A tryptophan sits on a helix in the middle of this site, with methionines, leucines and a phenylalanine among the residues that share the surface. The target is a bacterial DUF2949 domain-containing protein, and the binder is a 122-residue nanobody. Nothing here was measured: the structures are predictions, and every binding outcome is inferred from them.

Target sequence: MKQEMNASHQEQLLDFLQEKLAISPKAIAMVLRLNEQNPGPLPMLLWQYGLISLEQLEQIFDWMAS

Starting nanobody: QVQLVESGGGLVQAGGSLRLSCAASGSFSSDNVMGWYRQAPGKQRELVAVIPSDGNTKYADSVEGRSTISSDNAKNTVYLQLSSLKPEDTAVYYCNAIEFPRRNPNRATKYWGQGTQVTVSS

Modelled complex:
């Protein structure tokens, strides 16, 4: 249960993307850089740039809602 | 708080069409993505289509080319047009919304409707 959400919640999301979904570190770095200029939900940036499938998008939504 | 209500389901013959509607009552306070899921008997719920606020829609392979998701912002309603229906499309169809709080955009809140049954006879 992720009840204490400091800066580490984003780190946990990034770990999920890499370890469970096998999203490349390069893709993650790209969306993090894009997010600095125009903040928004990381899964939508990943999807916008064709970096994830619809199934992966659903898994990210489920993780973020847990 | 947002409530989602689906309508438009029913019994249809194979090859037929249906238009499902999802009306949202209330307002989202932040960025959101709406979509449709379905769950056939004995199967896991699966994502069918999504429509983000920018309109960049995406479809599951199983319905691509046979479905269209759209929105009418004036009516606060999202639609799923299904065509060339097959018996395997028989399922309960659920409207869904994902809201990303501005304060913590790495989190999300899910909203679900109660579902509408689509039954496709051969």
């Amino acid at each position: 249960m992720k009840q204490e959400m400091n800066a580490s919640h984003q780190e946990q999301l990034l770990d999920f993307l890499q370890e469970k979904l096998a999203i490349s570190p390069k893709a993650i770095a790209m969306v993090l850089r894009l997010n600095e200029q125009n903040p928004g939900p990381l899964p939508m940036l990943l999807w916008q740039y064709g970096l994830i499938s619809l199934e992966q998008l659903e898994q990210i939504f489920d993780w973020m809602a847990s | 708080q947002v409530q989602l209500v689906e309508s438009g389901g029913g019994l249809v013959q194979a090859g037929g069409s249906l238009r499902l509607s999802c009306a949202a009552s209330g307002s989202f306070s932040s960025d959101n993505v709406m979509g449709w899921y379905r769950q056939a008997p004995g199967k896991q719920r699966e994502l069918v289509a999504v429509i983000p606020s920018d309109g960049n829609t995406k479809y599951a392979d199983s319905v691509e080319g046979r479905s269209t998701i759209s929105s009418d912002n004036a009516k606060n309603t999202v639609y799923l047009q299904l065509s060339s229906l097959k018996p395997e499309d028989t399922a309960v169809y659920y409207c869904n919304a994902i809201e990303f709080p501005r304060r913590n955009p790495n989190r999300a809140t899910k909203y679900w409707g109660q579902g509408t049954q689509v039954t496709v006879s051969s």

Numbering runs sequentially along each chain, with no antibody scheme. At the start, the binder's CDR2 lies against that tryptophan, Trp47, while its framework meets target Leu54 and Glu58. CDR3 stretches from target Pro41 and Phe61 to the helix carrying His9. Mutations are always in the binder, and each mutant is compared with the parent, meaning the best design so far.

I98V shortens a CDR3 isoleucine that rests on target Phe61. It is predicted to improve binding and becomes the parent. Valine keeps the contact, and binder Asn56 gains a backbone hydrogen bond to target Trp47. Losing a methyl group may let the surfaces settle together more comfortably.

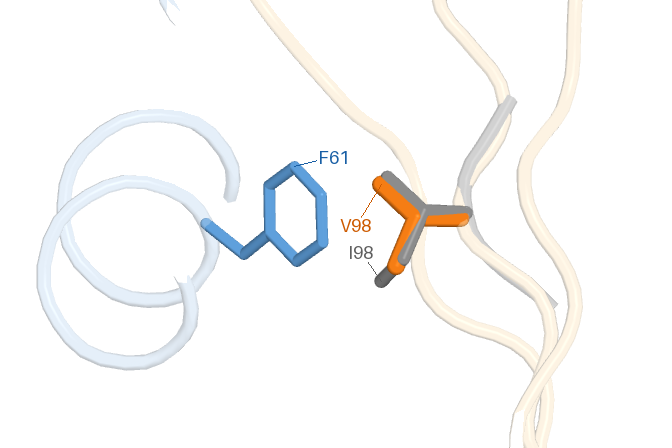
I98V beside target Phe61, with the old side chain gray, the new one orange and target residues blue. Dashes in these pictures mark polar contacts in a single prediction; the text counts only contacts that most of the models share.

D31R/F100Y changes Asp31 in CDR1, which grazes target Pro41, and Phe100 in CDR3, which sits among target Pro41, Met44, Phe61 and Met64. Predicted binding falls sharply, and no reliable complex emerges. A hydroxyl could be unwelcome in that greasy pocket, but the charge reversal may also contribute.

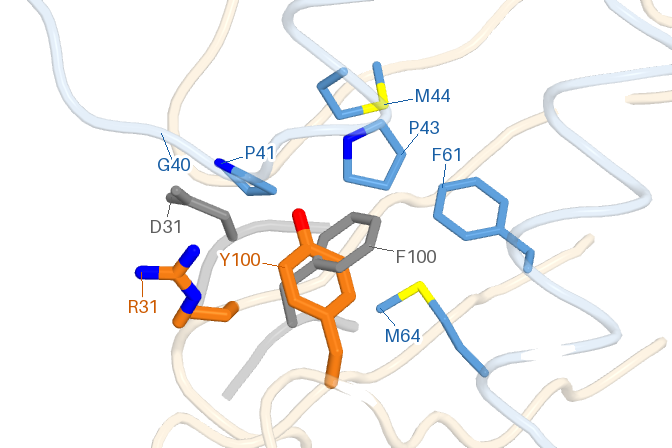
D31R/F100Y with target Pro41, Met44, Phe61 and Met64.

F100D/R107E puts acids in place of the same phenylalanine and of Arg107, which leans on target His9. This is predicted to impair binding severely, leaving the placement uncertain. Burying a carboxylate among nonpolar side chains is a likely cost, though the two mutations cannot be separated.

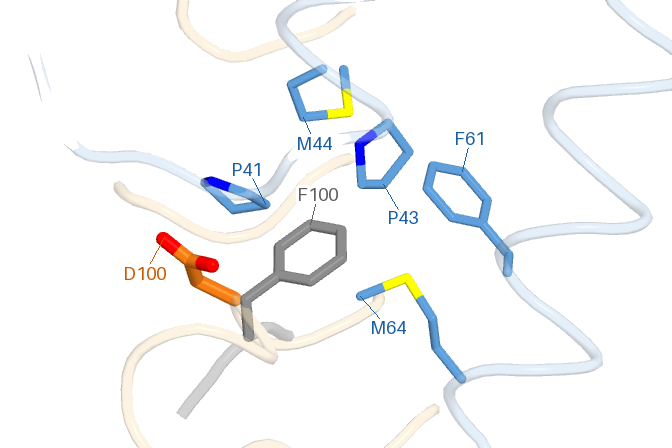
F100D, laid onto the parent's pose, with target Pro41, Met44, Phe61 and Met64.

P52S/N106Y replaces CDR2's Pro52, which touches target Met44, and CDR3's Asn106, which makes a backbone hydrogen bond to target His9 and touches Gln10 and Leu13. The pair is predicted to boost binding, and both are carried forward. Ser52 meets target Trp47, while Tyr106 lies against His9 and hydrogen-bonds to Gln10. Binder Val33 also reaches Trp47, and Lys58 reaches target Ser53 and Leu54, although the Asn56 hydrogen bond goes. Either mutation could be responsible.

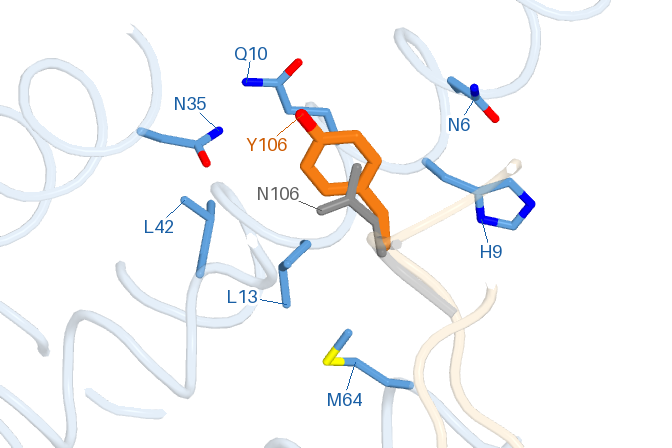
N106Y with target His9, Gln10 and Leu13.

N56L/K58A alters two CDR2 residues flanking target Trp47, of which the lysine also touches Ser53 and Leu54. Predicted binding is essentially unchanged, so the parent stays. Leu56 reaches target Met44 and Gln48, Ala58 still touches Trp47, and binder Thr57 gains a backbone hydrogen bond to it. Binder Val33, Val50 and Ser52 all lose that tryptophan, so gains and losses may cancel.

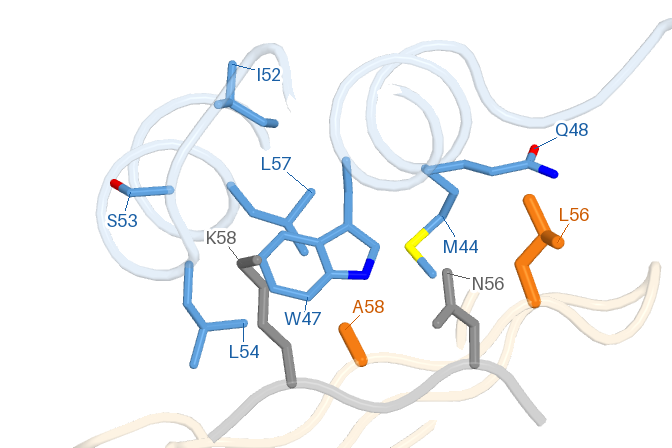
N56L/K58A with target Met44, Trp47, Gln48 and Leu54.

D31P/K58F swaps the aspartate at the edge of target Pro41 and the lysine lying across Trp47, Ser53 and Leu54. Together they are predicted to diminish binding greatly. With no dependable structure the cause is open: proline could distort CDR1, or a rigid ring could fit poorly at 58.

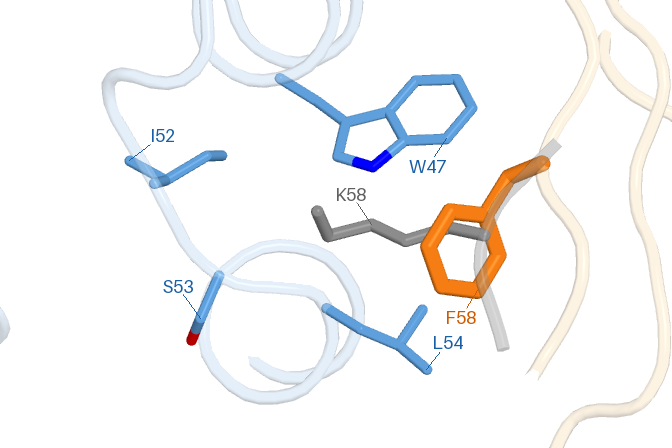
K58F with target Trp47, Ile52, Ser53 and Leu54.

F100R changes only the phenylalanine, which in this parent touches target Pro43 as well as Pro41, Met44, Phe61 and Met64. The predicted loss of binding is large, and the model finds no convincing pose. The pocket probably offers nothing to compensate a buried charge.

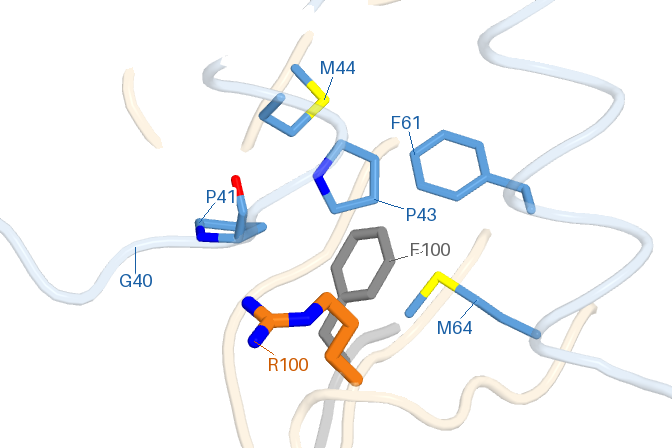
F100R with target Pro41, Pro43, Met44, Phe61 and Met64.

K58H is a single replacement of the lysine on target Trp47, Ser53 and Leu54. It is predicted to impair binding heavily. Histidine keeps Trp47 and Leu54 and loses only Ser53, which hardly explains such a drop. Since alanine was tolerated alongside N56L, an awkward ring seems likelier than a need for positive charge.

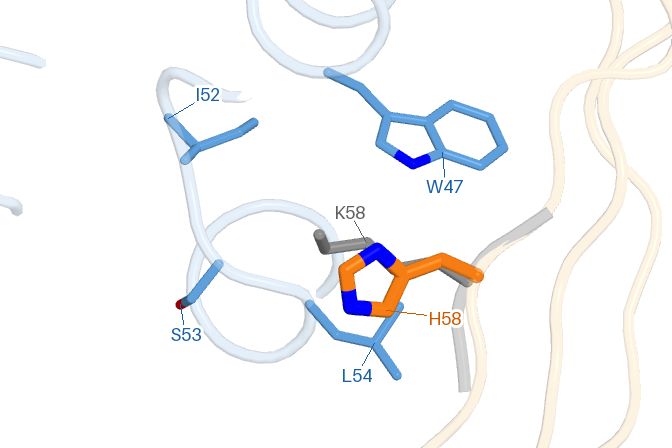
K58H with target Trp47, Ser53 and Leu54.

D31S/V33L edits CDR1, where Asp31 brushes target Pro41 and Val33 nestles against Met44, Trp47 and Phe61. Binding is predicted to be much weaker. Ser31 touches Pro41 and Leu33 keeps the valine's partners, but binder Lys58 loses target Ser53 and Phe100 loses Pro43. The larger leucine may push the surfaces apart, though it is not tested alone.

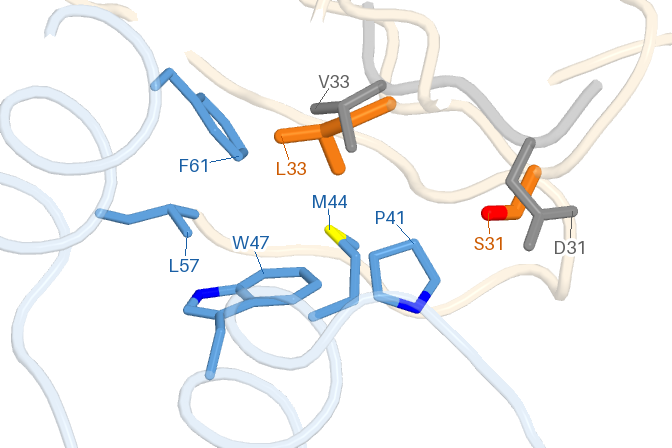
D31S/V33L with target Pro41, Met44, Trp47 and Phe61.

F100W/R107T enlarges the ring in the nonpolar pocket and shortens Arg107, which here hydrogen-bonds to target His9 and the Ser66 backbone. The prediction is a steep decline in binding. Trp100 retains only Pro41, and Thr107 touches His9 without either bond. Binder Arg45 gains a salt bridge to target Glu58, but Val33 and Ser52 leave Trp47, suggesting a poorly seated interface.

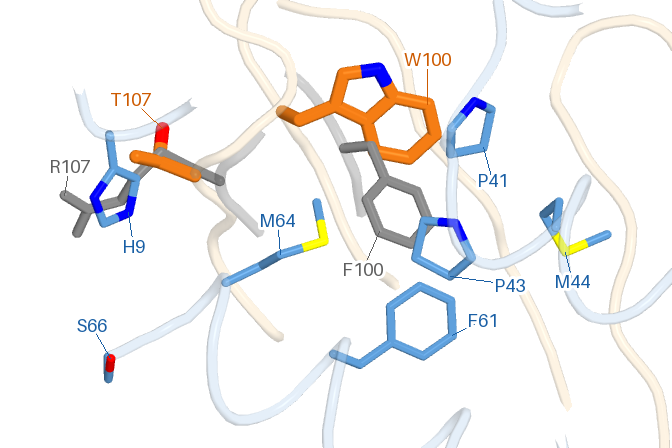
F100W/R107T with target His9, Pro41, Phe61, Met64 and Ser66.

I51L/Y106L replaces Ile51, a CDR2 residue just skimming target Trp47, and the tyrosine that touches His9 and bonds to Gln10. This is predicted to diminish binding. The binder shifts, Leu51 has no lasting contact, Leu106 only grazes target Leu13, and Arg107 loses its bond to His9. Leucine may hold this end of CDR3 poorly, or the change at 51 may disturb CDR2.

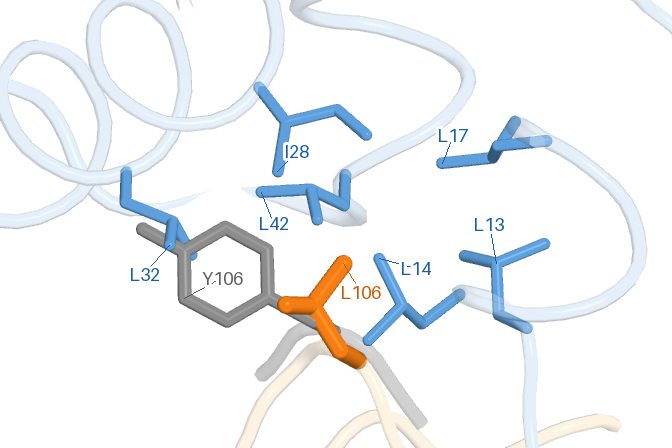
Y106L, with the parent laid onto the new pose, near target Leu13, Leu17 and Leu42.

Y106F removes just the hydroxyl from that tyrosine on target His9 and Gln10. It makes little difference to predicted binding and is not kept. Phenylalanine gives up the hydrogen bond but lies against Gln10, Leu13 and Leu42, so nonpolar contact apparently makes up for it.

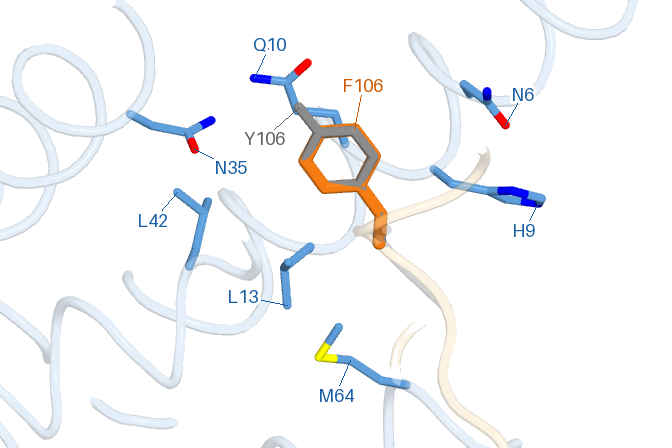
Y106F with target His9, Gln10, Leu13 and Leu42.

N56S/K58R revisits the asparagine on target Trp47 and the lysine spanning Trp47, Ser53 and Leu54. The mutant is predicted to impair binding. Ser56 scarcely reaches the tryptophan, while Arg58 keeps it and bonds to the target Ile52 backbone but loses Ser53 and Leu54. Binder Arg107 also loses its His9 bond. The new hydrogen bond seemingly cannot repay these losses.

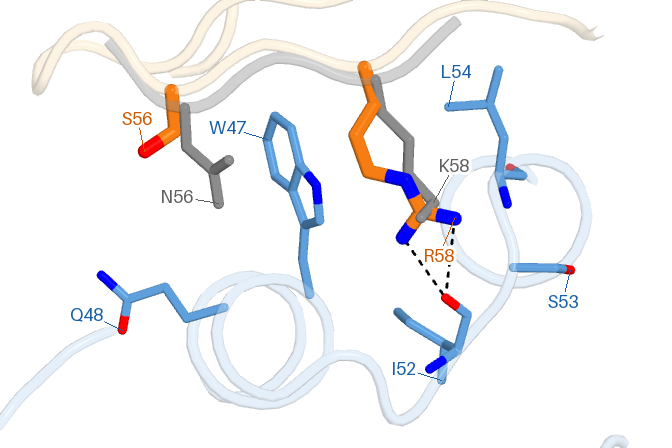
N56S/K58R with target Trp47, Ile52, Ser53 and Leu54.

R103P/Y106K changes a CDR3 arginine with no stable target contact, plus the tyrosine on target His9 and Gln10. Predicted binding collapses, and no trustworthy pose remains. Proline may bend the loop unfavorably, or lysine may bring charge too near the target's leucines.

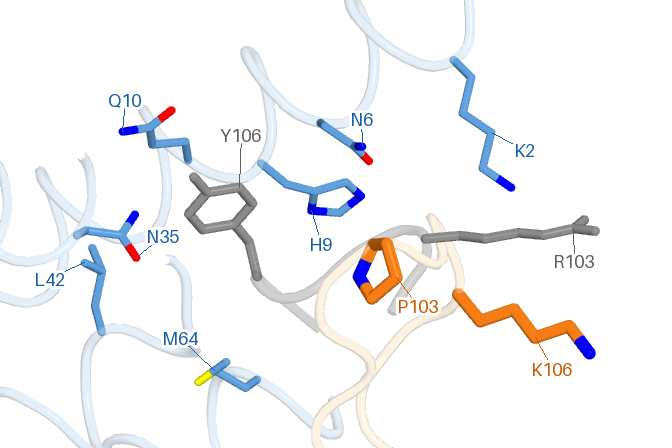
R103P/Y106K, laid onto the parent's pose, with target His9, Gln10 and Leu42.

F100W/R103W puts tryptophan at both the pocket phenylalanine and that free arginine. It is predicted to diminish binding drastically. Trp103 makes a backbone hydrogen bond to target Asn6, but Trp100 holds only Pro41, Met44 and Phe61, losing Pro43 and Met64. The bigger ring again appears to fit badly.

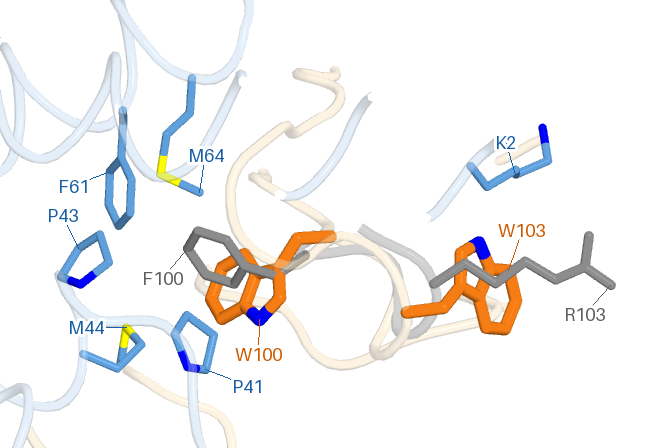
F100W/R103W with target Pro41, Pro43, Met44, Phe61 and Met64.

I51V/Y106K trims the isoleucine at the fringe of target Trp47 and replaces the tyrosine on His9 and Gln10. Binding is predicted to suffer badly, with no well-defined complex. Two mutants sharing Lys106 now behave this way, which casts suspicion on the lysine without isolating it.

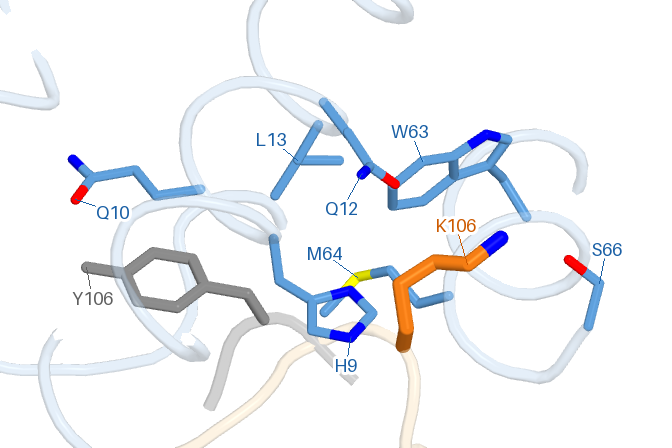
Y106K, laid onto the parent's pose, with target His9, Gln10 and Leu13.

F100W alone replaces the ring held by target Pro41, Pro43, Met44, Phe61 and Met64. It is predicted to impair binding strongly. Tryptophan keeps only Pro41 and Met44, and binder Asn56 comes off target Trp47. This mutation is thus enough for a large drop, probably because the indole is too bulky to seat fully.

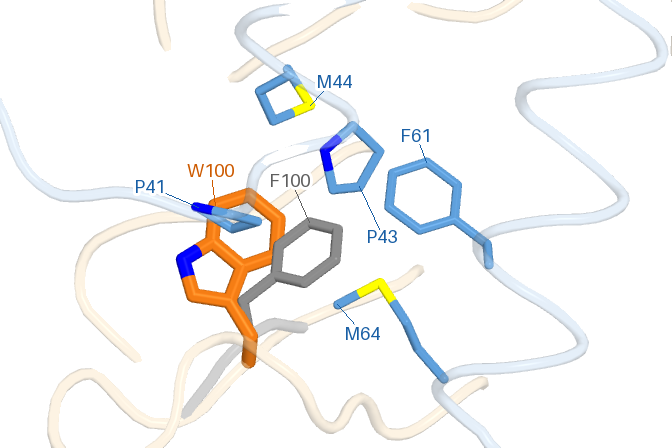
F100W with target Pro41, Pro43, Met44, Phe61 and Met64.

P101L/Y106Q changes a CDR3 proline with no persistent target contact and the tyrosine on target His9 and Gln10. The combination is predicted to improve binding and becomes the parent. Gln106 makes a backbone hydrogen bond to His9, touches Gln10, Leu13, Pro41 and Leu42, and bonds to the backbones of Gly40 and Leu42. Binder Pro105 settles on Gly40 and Pro41, while Phe100 loses Pro43. Glutamine's neutral amide plausibly suits this loop's backbone, though Leu101, still clear of the target, may help by reshaping CDR3.

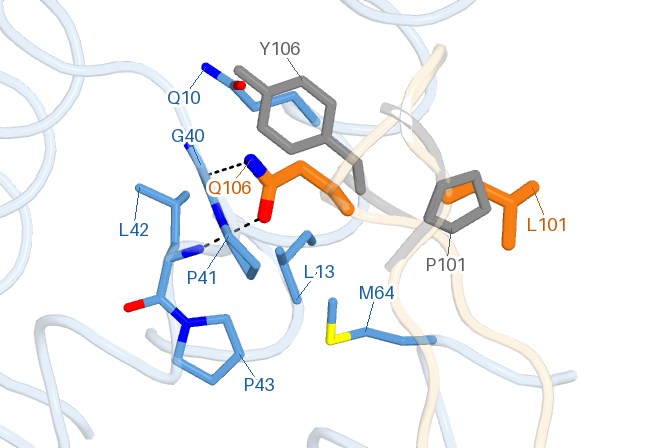
P101L/Y106Q with target Gln10, Leu13, Gly40, Pro41 and Leu42.

F100Y/N104T adds a hydroxyl to the ring among target Pro41, Met44, Phe61 and Met64, and replaces an asparagine that brushes His9. The pair is predicted to diminish binding markedly. Tyr100 keeps the same partners and Thr104 grazes target Asn6, while binder Asp31 loses Pro41 and Pro105 loses Gly40. These small changes do not explain the size of the drop, though both Tyr100 mutants fare badly.

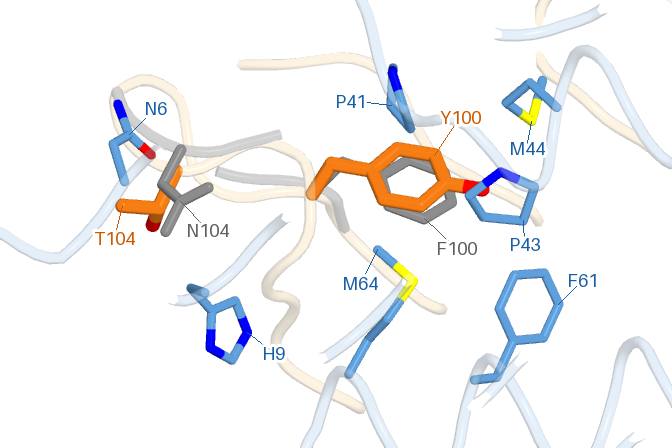
F100Y/N104T with target Asn6, His9, Pro41, Met44, Phe61 and Met64.

The best design overall is I98V/P52S/P101L/Y106Q in order of adoption, with Gln106 standing where the starting nanobody had asparagine. It is predicted to bind far better than the start, and its interface is modelled with confidence.

Final sequence: QVQLVESGGGLVQAGGSLRLSCAASGSFSSDNVMGWYRQAPGKQRELVAVISSDGNTKYADSVEGRSTISSDNAKNTVYLQLSSLKPEDTAVYYCNAVEFLRRNPQRATKYWGQGTQVTVSS

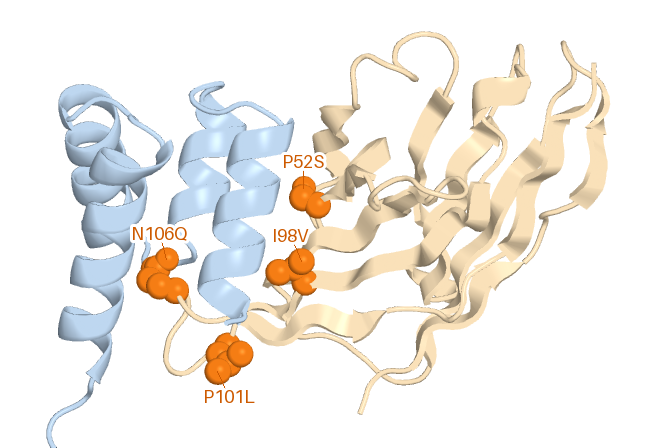
The final complex, with the target pale blue, the binder pale orange and side chains differing from the start as orange spheres.

The predictions favor phenylalanine at binder position 100, in the pocket of target Pro41, Met44, Phe61 and Met64, with compact valines at 33 and 98 alongside. Every mutant with a charged, larger or hydroxyl-bearing residue at 100 fares much worse. Around target Trp47 and Leu54 they favor Val50, Ser52, Asn56 and a flexible Lys58, although Leu56 with Ala58 does about as well. At 106 they favor an uncharged side chain, best of all glutamine reaching the target Gly40 and Leu42 backbones, with Leu101 in the same loop.

The best design also retains contacts whose importance is untested: binder Tyr37 and Leu47 on target Glu58, Ala108 paired backbone to backbone with Met64, and the salt bridge from Lys110 to Asp62. The predictions argue against rings at 58 and, less firmly because these come only in pairs, against leucine at 33, lysine or leucine at 106, and replacing Arg107 beside target His9.